Side-chain edits in a minibinder against a MULE transposase domain

The target, a MULE transposase domain-containing protein from Clathrospora elynae: MGGETGKHYAWHIKALSELFEELKVTPKCFVTNHDTALKAALTALYPKVVQHCCIWHINQNVLTAAHKAYNLKKAHGNEAKIKELDEGRNDFMARWHDLVSCPTQKMFWDAYKAIENDYADQPTLLQYLNNHQMPHFEQWAECFCRYMPDYGI

The starting binder, 70 residues long: MIKKIKIYKIKKGIILFSIHRKGSESGDKPLIGIEFDEEELKKFSDKKLNRLLNELEYFYDKMEKIYRNQ

Backbone model:
Amino acid sequence: MGGETGKHYAWHIKALSELFEELKVTPKCFVTNHDTALKAALTALYPKVVQHCCIWHINQNVLTAAHKAYNLKKAHGNEAKIKELDEGRNDFMARWHDLVSCPTQKMFWDAYKAIENDYADQPTLLQYLNNHQMPHFEQWAECFCRYMPDYGI
Amino acid sequence: MIKKIKIYKIKKGIILFSIHRKGSESGDKPLIGIEFDEEELKKFSDKKLNRLLNELEYFYDKMEKIYRNQ
């Protein structure tokens, strides 16, 4: 089912690699969606080139988890409860975006610990973060990108 | 259909060629991004850089068709 798509990716990635060789330019990094077939095709030709996940897709996955935690159906049509759930979700998403954009590694870990403390009443959301996003934080957190503007060295 | 390759300077010394569909509402929604060393690209003639950009646009067309046929 995905094999046909993987062959199409591999063929076009190969053609692109031949162009890069002709022009004598080497990709330093790929930024992809979380498409397994695309990632596999890139790895086959560029096994030493780092692949980062596209932050837009990561943010959409986090937003989906936030909607599940702050589920508007639980309000049963009550407008005050709907507002409370919307505000909670929006507040969390603002904290998530601040986490992604932290300028230093210390600020990043301080911000994540604060999220764990402030959202302790949303254990399913924290479980999602710990199981699905935090194992790969170096791929989405800006201050852990391969090239950092200020390493303090 | 108008397609744009956006060039981003994400970190010092790295330029991202990011392929976007025109009209994306979130604005930062690439199908694939490819980062190059800025110093390597600065050595390109205009002709060589234009060739790279044109071939990347062709590559984007092919990748988009794969996604649509999903």
């Amino acid at each position: 089912m995905g094999g046909e798509t993987g062959k199409h990716y591999a063929w076009h990635i190969k053609a692109l690699s031949e162009l890069f060789e002709e022009l004598k330019v080497t990709p330093k990094c790929f930024v992809t969606n979380h498409d397994t077939a695309l990632k596999a095709a890139l790895t086959a030709l560029y096994p030493k080139v780092v692949q980062h996940c596209c932050i837009w897709h990561i943010n959409q996955n986090v937003l989906t988890a936030a909607h599940k935690a702050y589920n508007l159906k639980k309000a049963h049509g009550n407008e005050a409860k709907i507002k409370e759930l919307d505000e909670g979700r929006n507040d969390f998403m603002a904290r998530w975006h601040d986490l992604v954009s932290c300028p230093t590694q210390k600020m990043f870990w301080d911000a994540y610990k604060a999220i764990e403390n402030d959202y302790a009443d949303q254990p399913t959301l924290l479980q999602y973060l710990n199981n699905h996003q935090m194992p790969h934080f170096e791929q989405w957190a800006e201050c852990f990108c391969r090239y950092m503007p200020d390493y303090g060295i | 259909m108008i397609k744009k390759i956006k060039i981003y300077k994400i970190k010092k010394g790295i330029i991202l060629f990011s392929i976007h569909r025109k009209g994306s509402e979130s604005g930062d929604k690439p199908l694939i991004g490819i980062e190059f060393d800025e110093e390597e690209l600065k050595k390109f003639s205009d002709k060589k850089l234009n060739r790279l950009l044109n071939e990347l646009e062709y590559f984007y067309d092919k990748m988009e068709k794969i996604y649509r046929n999903q």

At the start, the binder's third strand paired with the target strand running from Lys28 to Val31. The binder's second helix lay across a helical face of the target that included Tyr9, His12, Leu16, Phe20 and Leu23. All structures and effects on binding described here were computed, and none was measured. Each design was made from the running best and compared with it.

Design 1. The L16V+I34V variant looked like neither a better nor a worse predicted binder than the running best. Binder position 16, in the second strand, made no lasting contact as leucine or valine. In the third strand, Val34 kept Ile34's contacts with target Phe20 and Phe30 and also met Pro27, so a smaller branched side chain seemed sufficient. Neither edit was kept.

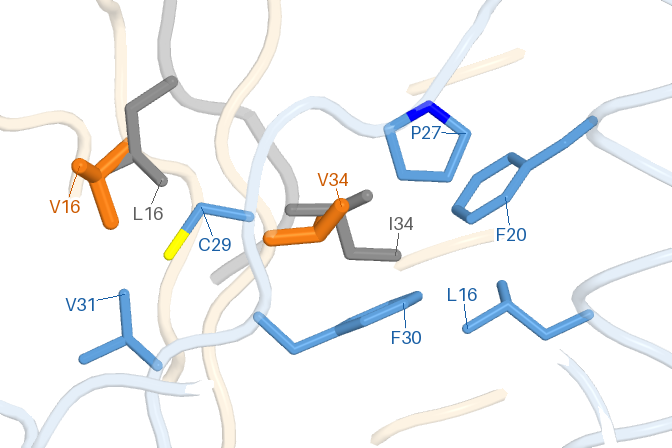
L16V+I34V near target Phe20, Pro27 and Phe30, with old side chains gray, new ones orange and target residues blue. Each close-up shows one of several predicted models, with close polar atoms joined by dashes; only those that persist from model to model count as bonds in the text.

Design 2. L52S+Y67E on the binder sent predicted binding down. In the second helix, Leu52 had rested against target Phe20 and Leu23, whereas the small, polar Ser52 met only Leu19. Tyr67 had grazed the target; Glu67 hydrogen-bonded to target His8 but lay near the like charge of Glu4. The binder shifted, and its Leu56 left target Phe20. Lost hydrophobic packing, charge repulsion or both could have been responsible.

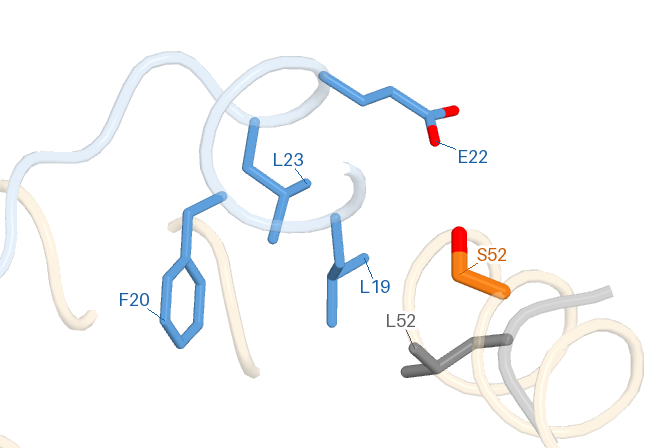
L52S beside target Leu19, Phe20 and Leu23.

Design 3. In the presence of D37S+F59T, modelled binding appeared diminished. Phe59, in the second helix, had covered target His12, Ile13 and Leu16, of which Thr59 reached only Leu16. In the third strand, Ser37 only brushed target Lys28, where Asp37 had packed. Losing the broad aromatic ring was a plausible cause, though the edits were not separated.

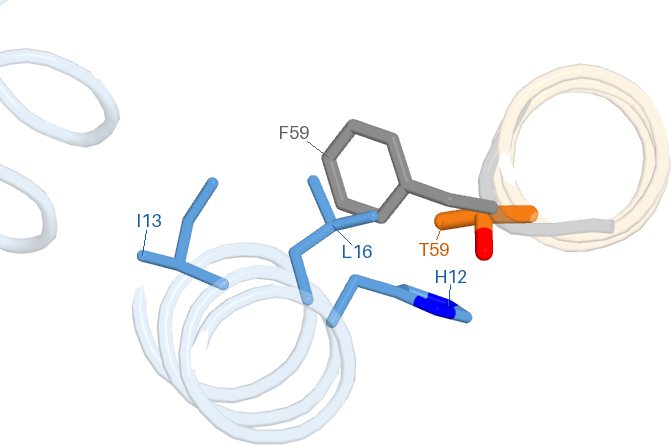
F59T beside target His12, Ile13 and Leu16.

Design 4. L16W was evaluated for its predicted effect on binding, and the call was neutral. The large indole reached target Pro149 and Tyr151, where binder Leu16 had made no lasting contact. The added contact brought no evident benefit, and leucine stayed.

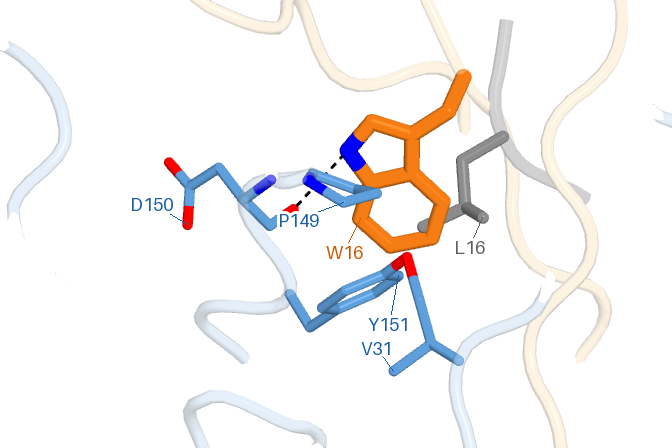
L16W near target Pro149 and Tyr151.

Design 5. Variant K11L behaved in the model as a binder equivalent to the running best. Lys11, in the first strand, had only skimmed target Glu142, and Leu11 had no regular partner. Binder Glu35 gained a salt bridge to target Lys28, but with no net benefit. The charge at position 11 seemed dispensable.

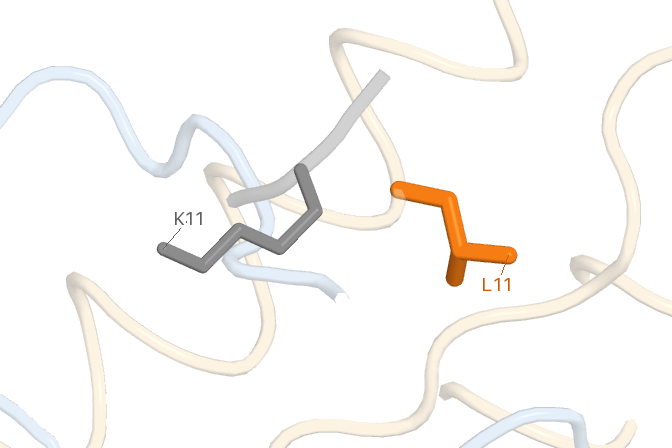
K11L, with the old binder overlaid on the new pose and no target residue close enough to draw.

Design 6. The L52Y variant looked like a worse predicted binder than the running best. Tyr52 touched target Phe20 and Leu23 just as leucine had, but nearby binder Leu56 lost its contact with Phe20. Since serine had also accompanied that loss, the site probably needed a particular shape, which extra bulk did not supply.

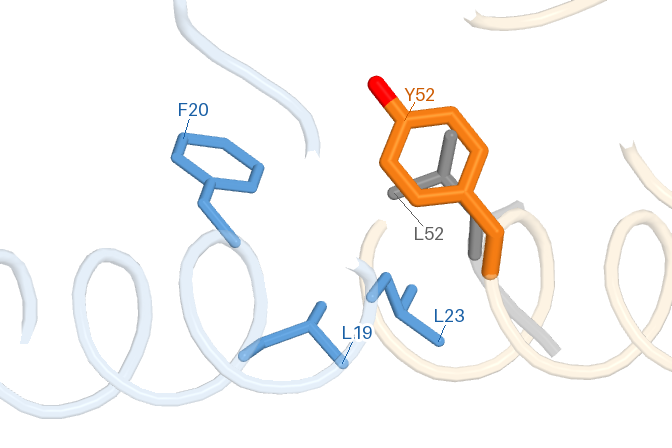
L52Y beside target Leu19, Phe20 and Leu23.

Design 7. E40Y on the binder left predicted binding flat. Glu40, in the first helix, had lightly touched target Val25 and Thr26, and tyrosine settled more fully against both. Covering this target loop with a ring apparently earned little, and the edit was dropped.

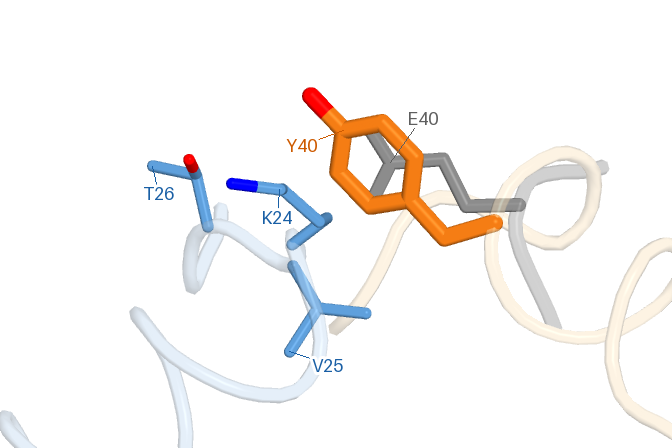
E40Y beside target Val25 and Thr26.

Design 8. In the presence of K11R+F36W, computed binding appeared weakened. Arg11 made no lasting contact, losing Lys11's faint touch on target Glu142. In the third strand, Phe36 had nestled among target Phe20, Val25, Thr26 and Pro27, while Trp36 retained only Phe20 and Val25. Given the earlier tolerance at position 11, a poor fit of the larger ring was the likelier cause.

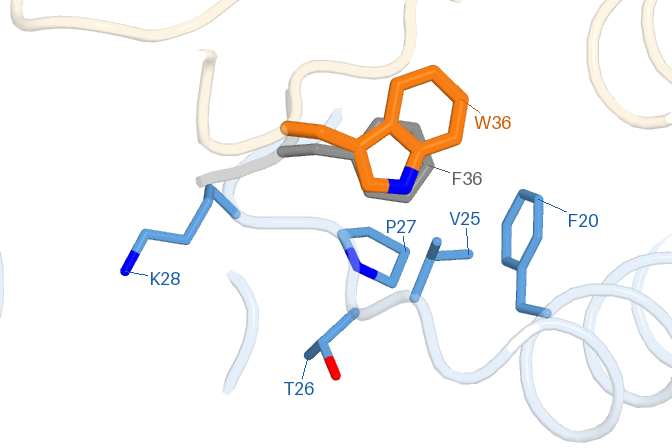
F36W beside target Phe20, Val25, Thr26 and Pro27.

Design 9. K12F was evaluated, and the predicted effect on binding was neutral. This binder loop position had no consistent target contact before or after. An aromatic side chain presumably had nothing to bury itself against, and the edit was not kept.

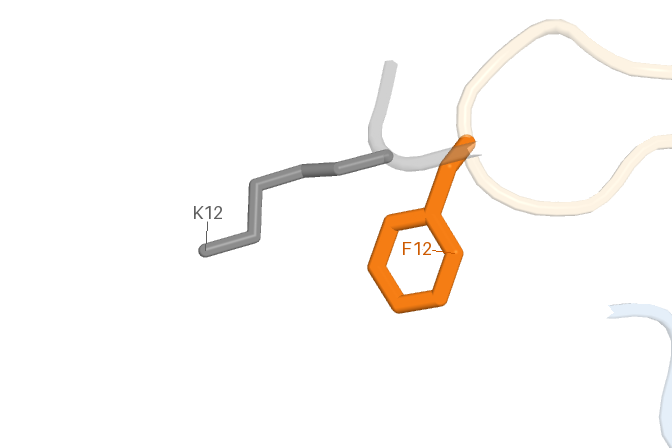
K12F, with the old binder overlaid on the new pose and no target residue close enough to draw.

Design 10. Variant I32F behaved as an improved binder in the model. Ile32, in the third strand, had touched target Leu38 and Leu42. Phenylalanine kept these and extended to Phe30 and Thr32, suggesting that it filled hydrophobic space left open by isoleucine. The pose shifted, and binder Tyr8 met target Cys145. This design became the running best.

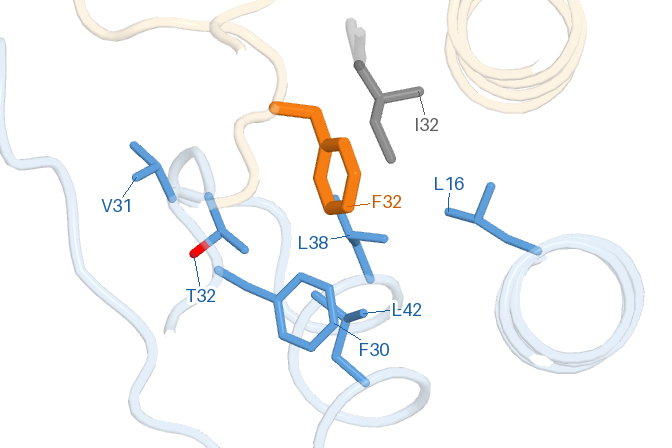
I32F among target Phe30, Thr32, Leu38 and Leu42.

Design 11. The D37E+E40R variant looked like a worse predicted binder than the running best. Binder position 37 only grazed target Lys28 with either acid. Glu40 had by now been touching target Val25 and hydrogen-bonding to the Thr26 backbone; Arg40 instead contacted Lys24 and bonded to its backbone. The binder moved, and its Tyr8 left target Cys145. Reversing the charge beside a lysine-bearing loop may have hurt, but neither edit was tested alone.

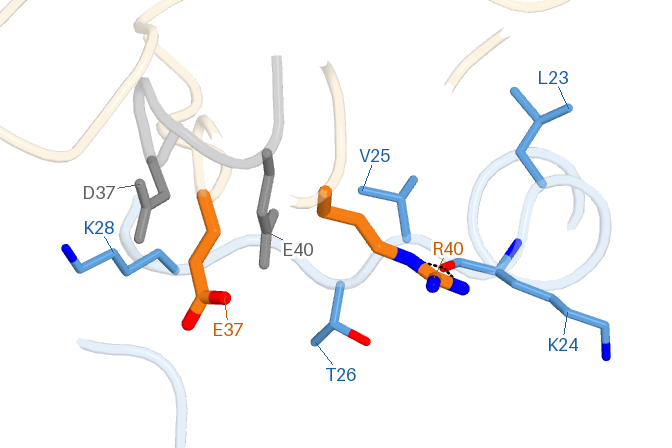
D37E+E40R near target Lys24, Val25, Thr26 and Lys28.

Design 12. M63I+Y67R on the binder sent predicted binding up. In the second helix, Ile63 preserved methionine's contacts with target Tyr9 and Leu38. Tyr67 had only brushed target Tyr9 and Asp35, whereas Arg67 formed a salt bridge with Asp35. The pose shifted, and binder Phe32 lost contact with target Leu42. The ion pair was an attractive explanation, consistent with the earlier setback involving Glu67, although Ile63 may have contributed. Both edits were carried forward.

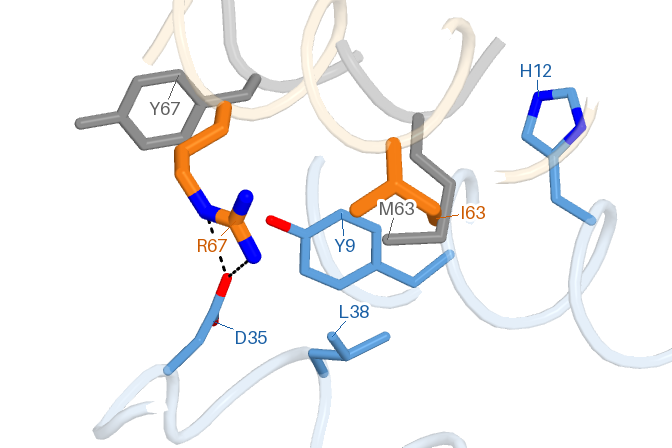
M63I+Y67R beside target Tyr9, Asp35 and Leu38.

Design 13. In the presence of I34T+F36K, predicted binding appeared greatly diminished. Binder Ile34 and Phe36 had together covered target Phe20, Val25, Thr26, Pro27 and Phe30. The variant could not be placed on the target with confidence, so its contacts were unknown. Putting a hydroxyl and a charge against this largely nonpolar patch probably undermined the strand's anchoring.

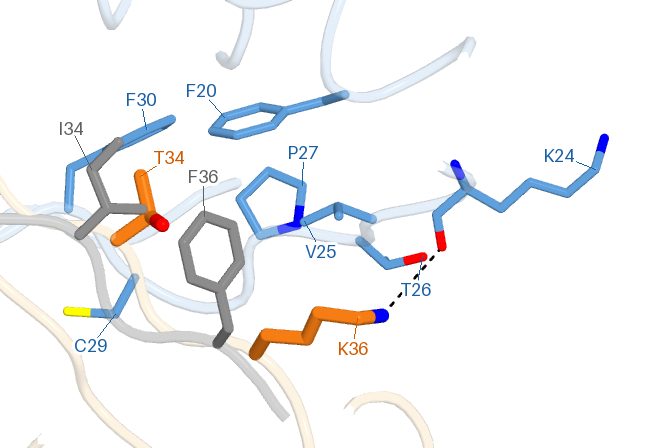
I34T+F36K near target Phe20, Val25, Pro27 and Phe30.

Design 14. L56N was evaluated, and the predicted effect on binding was strongly unfavorable. Leu56, in the second helix, had lain against target Leu16 and Phe20, while the polar asparagine held no lasting contact. The binder shifted, bringing its Phe17 onto those residues but breaking the salt bridge from its Arg51 to target Glu22. This single edit suggested that a hydrophobic side chain at 56 helped seat the whole helix.

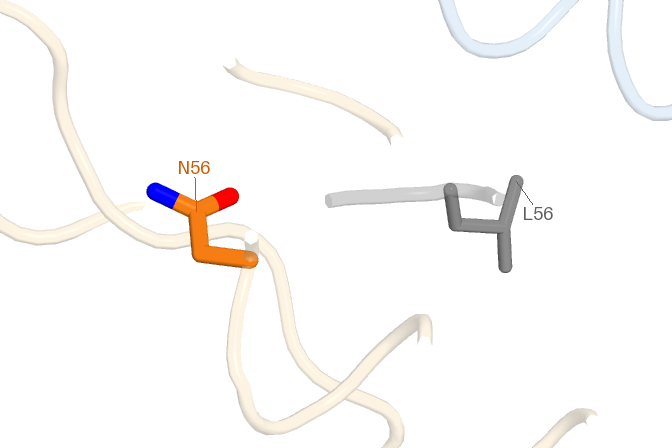
L56N, with the old binder overlaid on the new pose and no target residue close enough to draw.

Design 15. Variant K11S+I34V behaved as an equivalent binder in the model. Binder position 11 stayed out of contact, and Val34 matched isoleucine against target Phe20, Pro27 and Phe30. Valine again seemed an adequate nonpolar substitute, but the running best was unchanged.

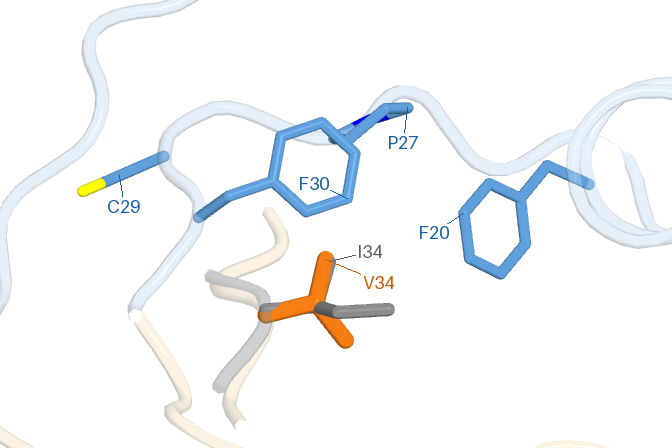
I34V beside target Phe20, Pro27 and Phe30, with the old binder overlaid on the new pose.

Design 16. The I10V+K62Q variant looked like a better predicted binder than the running best. Binder position 10, in the first strand, had no regular target contact in either form. In the second helix, Gln62 lay against target His12 as lysine had. Binder Glu40 gained a hydrogen bond to target Thr26, but the edited residues' own contacts did not explain the gain. Both edits were kept.

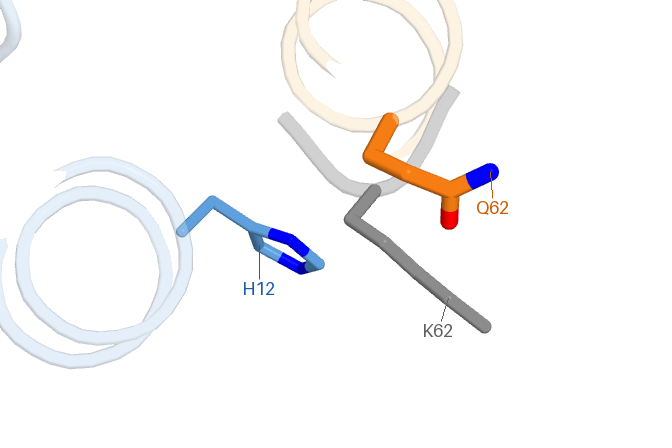
K62Q beside target His12.

Design 17. S26P+L52I on the binder sent predicted binding down. Binder loop position 26 had no lasting contact as serine or proline. Ile52 kept target Leu23 but lost Phe20; the pose moved, and binder Leu56 left Phe20 too. That last loss had accompanied every replacement of Leu52, suggesting that leucine's shape mattered, although proline could also have altered the loop.

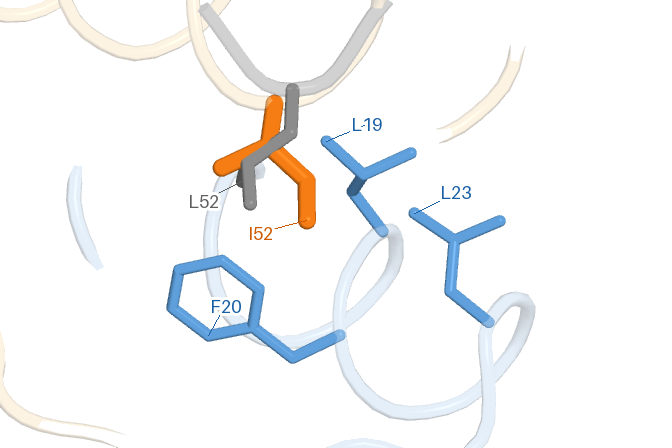
L52I beside target Leu19, Phe20 and Leu23, with the old binder overlaid on the new pose.

Design 18. In the presence of G33L, modelled binding appeared sharply diminished. Gly33, in the third strand, had made a backbone hydrogen bond with target Val31. Leucine kept that bond and added contacts with Val31 and Cys54, yet the binder shifted and its Ile34 lost target Phe20. The paired strands probably left too little room for this side chain.

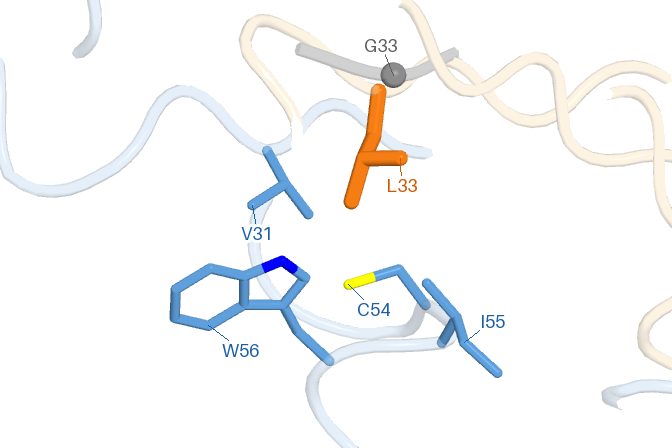
G33L near target Val31 and Cys54, with the old binder overlaid on the new pose.

Design 19. L56A+F59R was evaluated, and the predicted effect on binding was strongly unfavorable. Ala56 only skimmed target Leu16 and no longer reached Phe20. Arg59 hydrogen-bonded to target His12 and touched Ala15, but gave up phenylalanine's contacts with Ile13 and Leu16. The pose changed, and binder Ile63 left target Leu38. The new polar contact apparently could not replace the hydrophobic packing lost at these neighboring helix positions.

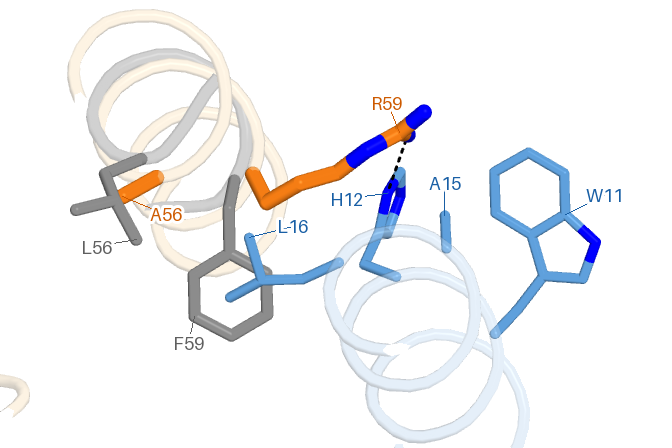
L56A+F59R near target His12, Ala15 and Leu16, with the old binder overlaid on the new pose.

The best design overall was design 16, carrying I10V+I32F+K62Q+M63I+Y67R. It was predicted to bind far better than the start, with a confidently modelled interface.

Its sequence: MIKKIKIYKVKKGIILFSIHRKGSESGDKPLFGIEFDEEELKKFSDKKLNRLLNELEYFYDQIEKIRRNQ

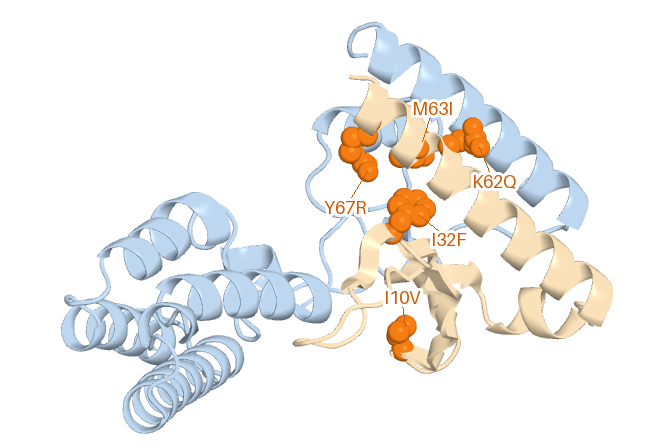
The final complex, with the target pale blue, the binder pale orange and side chains that differ from the start shown as orange spheres.

The predictions favored a binder that paired its third strand with the target's and kept a close hydrophobic fit around target Phe20. In the strand, that meant phenylalanine at 32 against target Phe30 and Leu38, glycine at 33, isoleucine or valine at 34, and phenylalanine at 36 against target Phe20 and the Val25 loop. In the second helix, it meant leucines at 52 and 56 over target Leu16, Phe20 and Leu23, and phenylalanine at 59 over His12, Ile13 and Leu16. Around this core, the favored design had Ile63 on target Tyr9 and Leu38, Gln62 on His12, Glu40 bonded to Thr26, and Arg51 and Arg67 paired with Glu22 and Asp35.

The predictions argued against bulk at binder position 33, a larger ring at 52 and a polar residue at 56. With less certainty, because the edits came in pairs, they disfavored tryptophan at 36, small or polar replacements elsewhere in the core, arginine at 40 and an acid at 67. Added hydrophobic bulk at 12, 16 or 40 brought no predicted gain.